# Designing a minibinder against an FMN-binding protein

An exposed site that mixes aromatic and aliphatic side chains with polar groups poses a chemical problem: a binder has to cover the nonpolar surface without stranding charges or hydrogen-bonding groups away from water. The target here was a pyridoxamine 5'-phosphate oxidase-related FMN-binding protein from Alphaproteobacteria.

Target sequence, possibly a single domain: MPATLSPDVIALLDSAATIKVLATVDANGAPDAVEKPSLHHGGDGTIHVLEFLETSAANRNLTHTIWYGGSVSVALHGADGHRVQIKGRPVKLHITGPLFQSHYVRSRETLGDVDLAGVWVIEPDEVIDERFEKVRAREDAAHPDFIHLDRIAV

Starting 67-residue binder: GVRIPGRISLRELKKQLQDPEVKKAFLSWELGDPNVNADKFSAEEVIDKLKYIFELDDDEERFVSIN

Computed backbone of the complex, before any changes:
Amino acid sequence: MPATLSPDVIALLDSAATIKVLATVDANGAPDAVEKPSLHHGGDGTIHVLEFLETSAANRNLTHTIWYGGSVSVALHGADGHRVQIKGRPVKLHITGPLFQSHYVRSRETLGDVDLAGVWVIEPDEVIDERFEKVRAREDAAHPDFIHLDRIAV
Amino acid sequence: GVRIPGRISLRELKKQLQDPEVKKAFLSWELGDPNVNADKFSAEEVIDKLKYIFELDDDEERFVSIN
């Protein structure tokens, strides 16, 4: 079931100061994780990412993943320490049409001599707050009986 | 190995995918999987999937490269 991106997650995703990593797997299940600064909100609750290299591991892995209905993960680390993981599914790769053309033109205007290979669309399925204090609070709430080292006898 | 031209319409690609060796080479490259089970997909199923993923019609072209 698709997840909704809240306004604060959209702001995180769209910020140029955010470190943005796309994690994918290949046909053998081997992971790949690469920074994709172009990750952004598509305006419709989806995540878009620009691909400039047809043979990049991310592009090859996304192609395999979309074919079989598999999943990817986006990791976001904000300048203020906000940490979010978004798990989702690639659902389209635009290599023509108005969306592609607008990004193609803008990319050449801002980056110079580059040729956009495509625009991937990822539908979010799960949004996870990964800040340590939030993760610790969830663990403490679910497992109040866990023994911490400071409770071992001495 | 089998080589498909760099720019080809989906209509023409469908004709070439009737050859099982061409279909296997195409899917192996496209999916990054040399062990792909190409017999699982008919030529028509492959084309329908490409049309959906890329939002292309039969006359629109796709760049392909197979070695």

All structures and outcomes below were computed rather than measured, and real binding may differ.

At the start, binder helices 2 and 3 and the loop between them surrounded target Trp67, while the end of helix 3 lay against the target strand bearing Lys92 and Leu93. Each step mutated the incumbent, the best design so far. Residues belong to the binder unless assigned to the target.

## The loops and helix 2

In step 1, V36Q/L56Q was predicted to impair binding and was dropped. Loop residues Val36 and Leu56 had grazed the target, the first at Tyr68 and the second at Ile95 and Thr96. Polar glutamines may have suited these edges less well, but the variant could not be placed reliably.

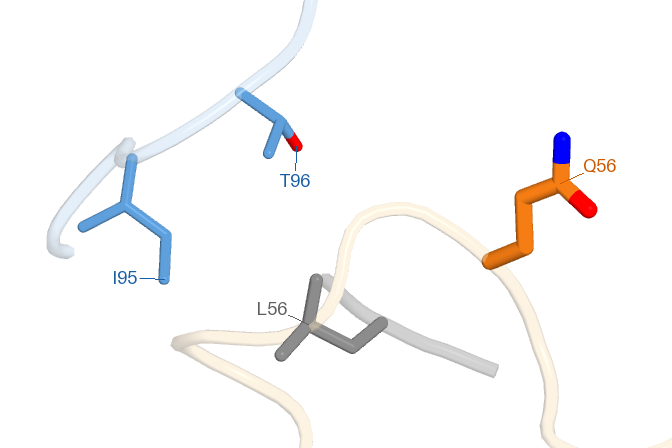
L56Q near target Ile95 and Thr96, overlaid on the earlier pose, with the old side chain gray, the new one orange and target residues blue. These views use one predicted model apiece and draw its polar contacts as dashes; the text counts only contacts that most of the models share.

Step 2, W29H/E30N, scored level with the incumbent and was not kept. In helix 2, Trp29 had rested on target Thr55, and both original residues had backbone hydrogen bonds with target Arg60. His29 made no lasting contact, and Asn30 only brushed target Thr63. New contacts from Tyr52 and Glu55 to target Lys92 may have offset the losses.

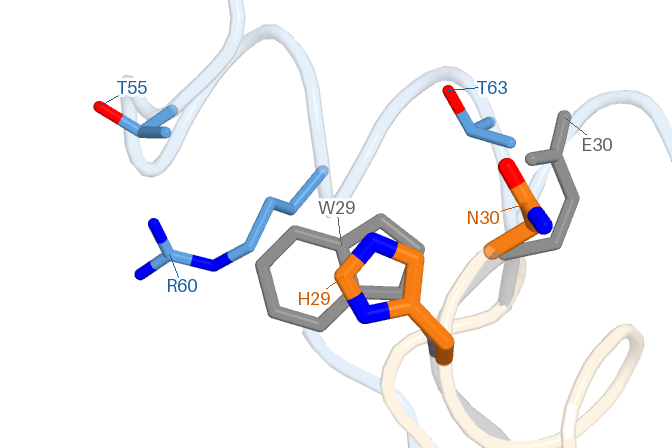
W29H/E30N with target Thr55, Arg60 and Thr63.

R7Y/E30Y, in step 3, was predicted to improve binding greatly and became the incumbent. Position 7, in strand 1, stayed clear of the target, whereas Tyr30 lay against target Thr63 and Trp67. The backbone bonds to target Arg60 disappeared, and Tyr52 gained packing and a backbone hydrogen bond with target Lys92. Added aromatic cover from Tyr30 was the likelier cause, although neither mutation was tested alone.

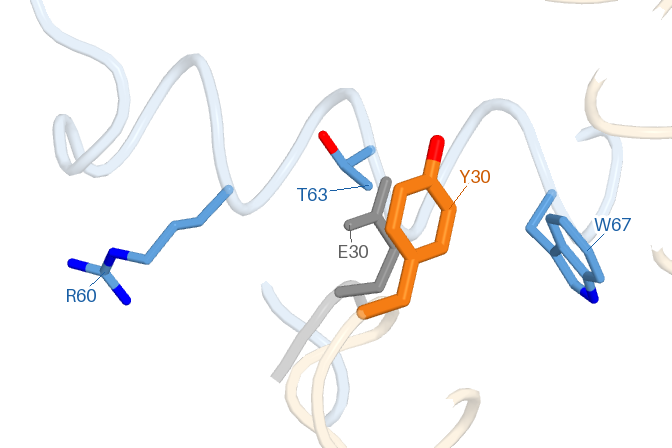
E30Y with target Arg60, Thr63 and Trp67.

## Strand 2 and the helices around target Trp67

Step 4 introduced Q16Y/R62E, which was computed to be neutral and was set aside. Position 16, in helix 1, had no stable contact in either form. In strand 2, Arg62 had leaned on target Thr96, which Glu62 scarcely reached, suggesting that this contact mattered little.

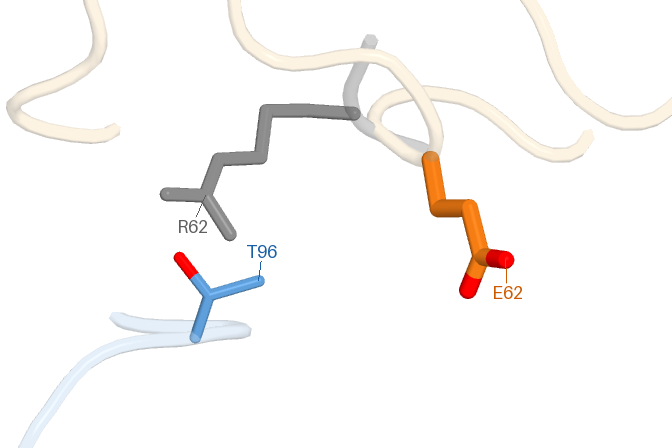
R62E beside target Thr96.

The calculation strongly disfavored K49F/I53V in step 5. In helix 3, Phe49 touched target Ile66 and Trp67 but lacked the lysine's hydrogen bond to the tryptophan's backbone. The shorter Val53 kept its contact with target Ile66 and its main-chain bond to target Leu93, yet no longer reached target Trp67. Tyr30 and Leu50 lost that tryptophan too, so the packing around it had probably loosened.

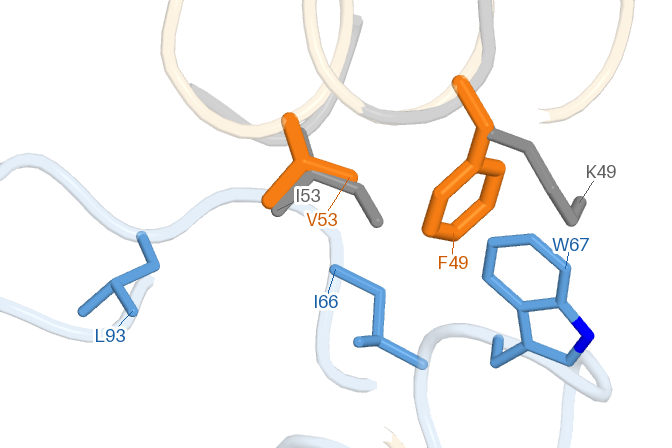
K49F/I53V with target Ile66, Trp67 and Leu93.

Step 6, F54L/E60D, was computed to be favorable and was carried forward. Leu54, at the end of helix 3, met target Leu93 and Ile95 as Phe54 had, while loop position 60 remained off the interface. Leucine may have fitted this aliphatic patch more easily, though the unchanged contacts did not explain the gain.

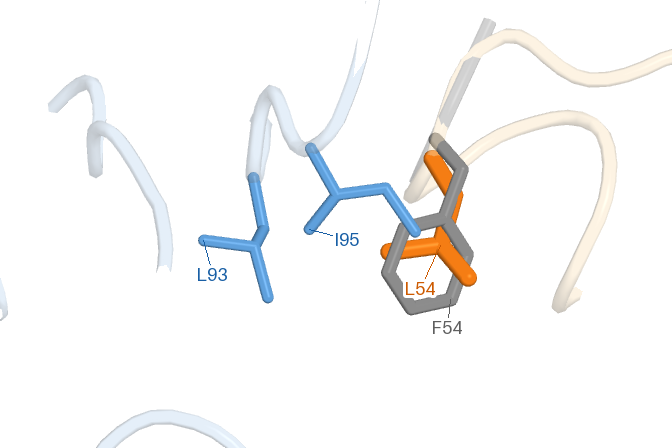
F54L with target Leu93 and Ile95.

In step 7, Y30F/L31D scored far below the incumbent. Phe30 still covered target Thr63 and Trp67, but Asp31 gave up the leucine's packing against target His64, Trp67 and Tyr68. Both new residues formed backbone hydrogen bonds with target His64, and Asp31 also bonded to target Tyr68. The binder shifted, and Asp33 left target Ala27. The new bonds probably could not repay the cost of putting a carboxylate among aromatic rings.

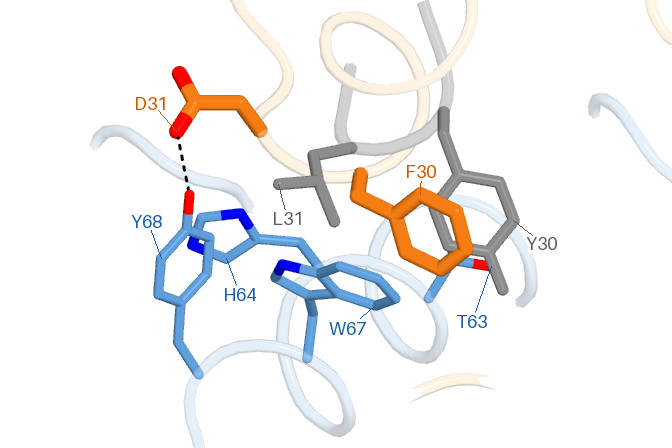
Y30F/L31D with target Thr63, His64, Trp67 and Tyr68.

## Helix 3 and the target strand

L54F/E55V was predicted to impair binding in step 8 and was discarded. Phe54 had the same partners as Leu54. In the following loop, Val55 still touched target Lys92 but could not form the glutamate's salt bridge. Both the lost charge pair and the restored ring may have contributed.

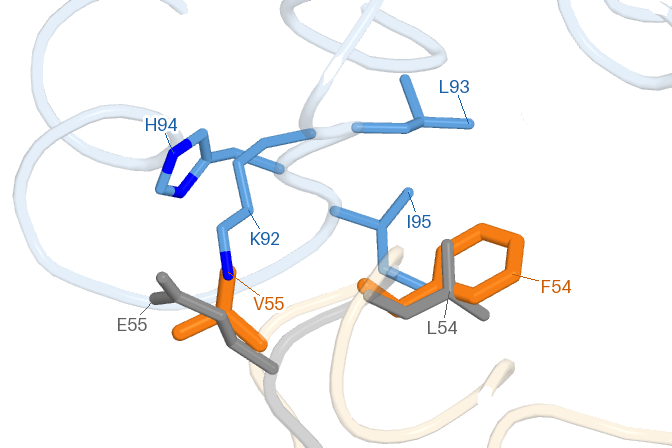
L54F/E55V with target Lys92, Leu93, His94 and Ile95.

Step 9 brought P5K/R62L, which scored above the incumbent and replaced it. Position 5, in strand 1, had no persistent target contact before or after. Arg62 had by then rested against target Ile95, and Leu62 only skimmed it. These contacts offered no clear reason for the improvement.

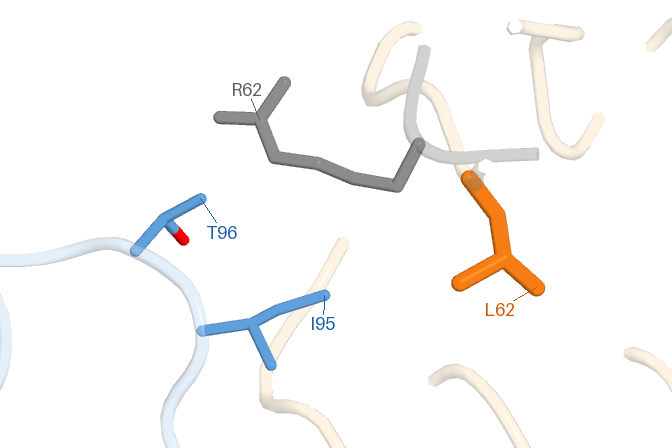
R62L with target Ile95 and Thr96.

With K49E/L54M in step 10, predicted binding was essentially unchanged, and the incumbent stayed. Glu49 remained against target Trp67 without the hydrogen bond to its backbone. Met54 reached target Leu93 and Ile95, where Leu54 in this incumbent touched only the former. Either the hydrogen bond was dispensable or the methionine made up for it.

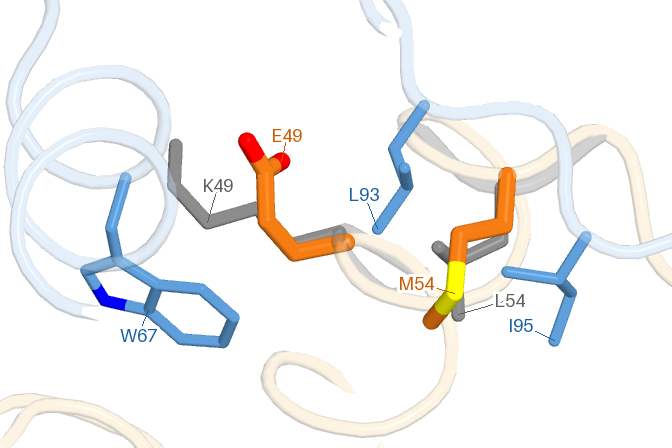
K49E/L54M with target Trp67, Leu93 and Ile95.

Step 11, V46E/L56K, was computed to be highly unfavorable. Val46, in helix 3, had sat against target Trp67, and Leu56 had lightly touched target Ile95 and Thr96. No dependable pose emerged for the variant, so a penalty for placing charge beside the tryptophan was plausible but unconfirmed.

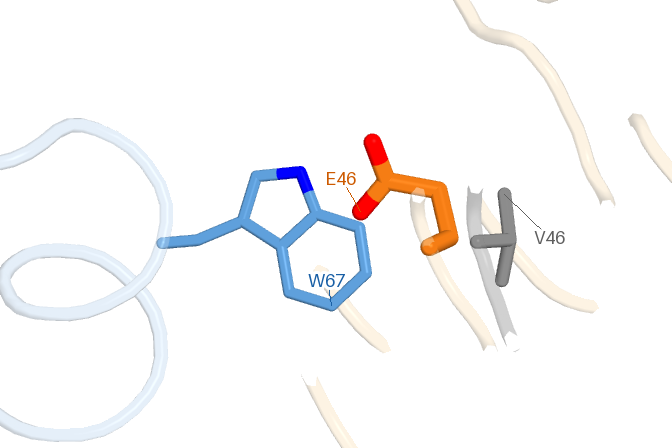
V46E near target Trp67, overlaid on the earlier pose.

## Helix 2 against the target helix

The calculation disfavored L27I/Y30L in step 12. Leu27 had contacted target Trp67, whereas Ile27 held no steady contact. Leu30 kept the tyrosine's partners, target Thr63 and Trp67, and Leu31 also reached that threonine. Altered branching at 27 or the missing ring at 30 may have left the tryptophan less well covered.

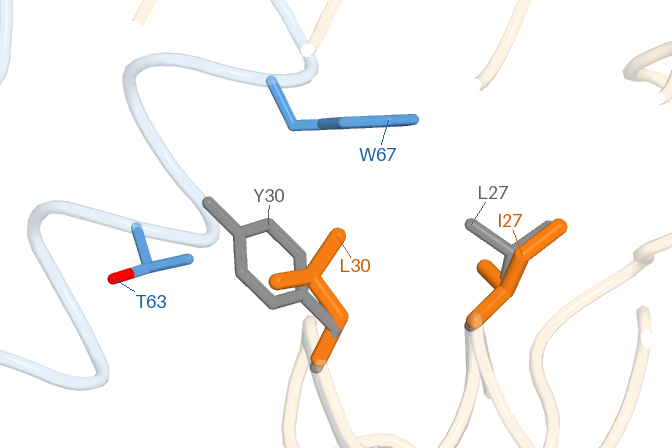
L27I/Y30L with target Thr63 and Trp67.

In step 13, L31I/L54V scored below the incumbent. Ile31 retained the contacts with target His64, Trp67 and Tyr68, and Val54 touched target Ile95 as well as Leu93. No lost partner accounted for the result. Both new residues were beta-branched, a shape that helices generally accommodate less well than leucine.

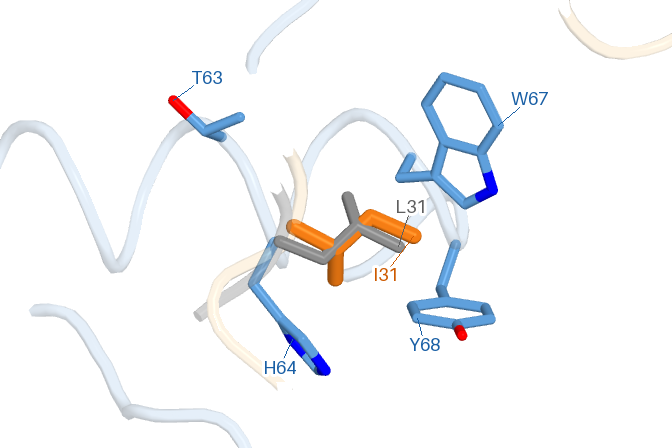
L31I with target Thr63, His64, Trp67 and Tyr68.

## Helix 3 and the residues beyond it

D57G/L62M made no appreciable difference to predicted binding in step 14 and was not adopted. Loop position 57 stayed away from the target, and Met62 lost the leucine's faint contact with target Ile95, which therefore seemed to contribute little.

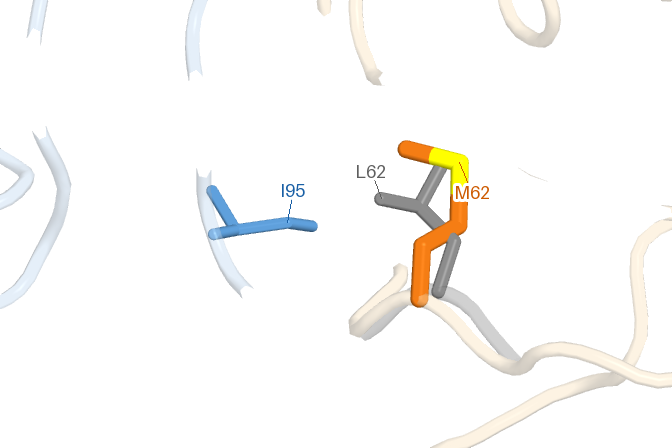
L62M near target Ile95.

Step 15, I53V/E55R, was predicted to impair binding severely. Val53 again lost target Trp67 while keeping its other partners. Arg55 still lay along target Lys92 and His94, but replaced the salt bridge with two positive charges close together. Tyr52 exchanged its backbone hydrogen bond with that lysine for another hydrogen bond to it. Lost packing and repulsion could each have played a part.

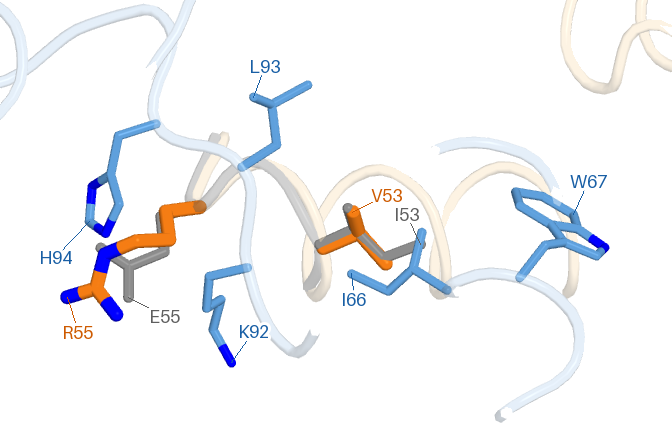
I53V/E55R with target Ile66, Trp67, Lys92, Leu93 and His94.

In step 16, K49F/L62A was strongly disfavored by the calculation. Ala62 grazed target Ile95 as Leu62 had. Phe49 again gained target Ile66 and lost the hydrogen bond to target Trp67, and Ile53, though unmutated, parted from that tryptophan. Because Glu49 had lacked the same bond without a net cost, crowding by the phenyl ring seemed the likelier explanation.

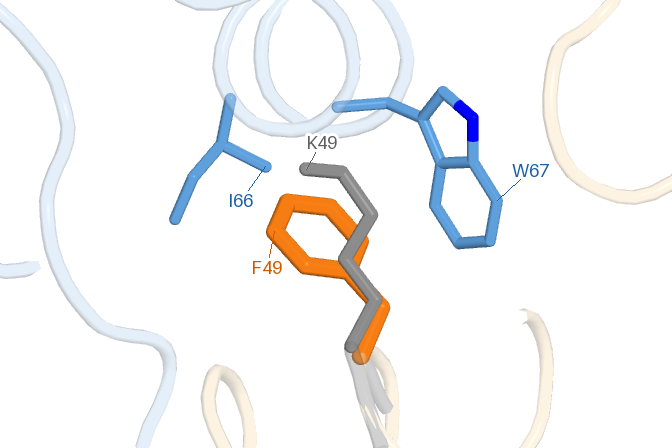
K49F with target Ile66 and Trp67.

## The whole interface

The best design came from step 9 and carried P5K/R7Y/E30Y/F54L/E60D/R62L. It scored far above the start, and its interface was predicted with confidence.

Final sequence: GVRIKGYISLRELKKQLQDPEVKKAFLSWYLGDPNVNADKFSAEEVIDKLKYILELDDDDELFVSIN

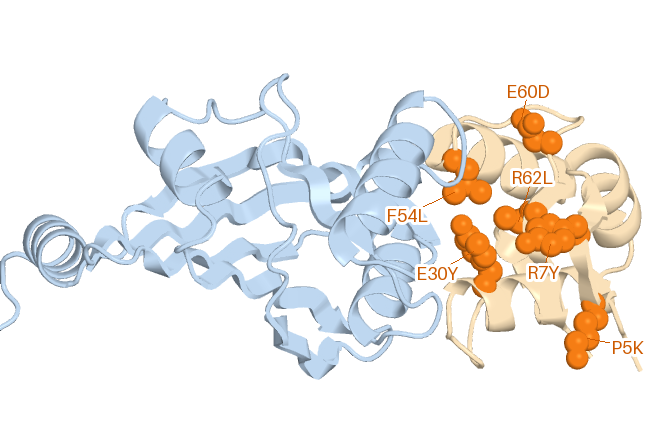
The final complex, with the target pale blue, the binder pale orange and side chains that differ from the start as orange spheres.

The predictions favored a close, largely nonpolar enclosure of target Trp67, formed by binder Leu27, Tyr30, Leu31, Phe41, Val46, Lys49, Leu50 and Ile53. Since mutations came in pairs, individual preferences were inferred: tyrosine at 30, leucine at 27 and 31, a slender, flexible chain at 49, and the full reach of isoleucine at 53. Along the target strand, the favored arrangement combined backbone hydrogen bonds at binder positions 52 and 53, leucine or perhaps methionine at 54, and glutamate at 55 facing target Lys92.

The calculations argued against variants with carboxylates at 31 or 46, phenylalanine at 49, valine at 53, beta-branching at 27, 31 or 54, loss or reversal of the charge at 55, or polar replacements for Leu56.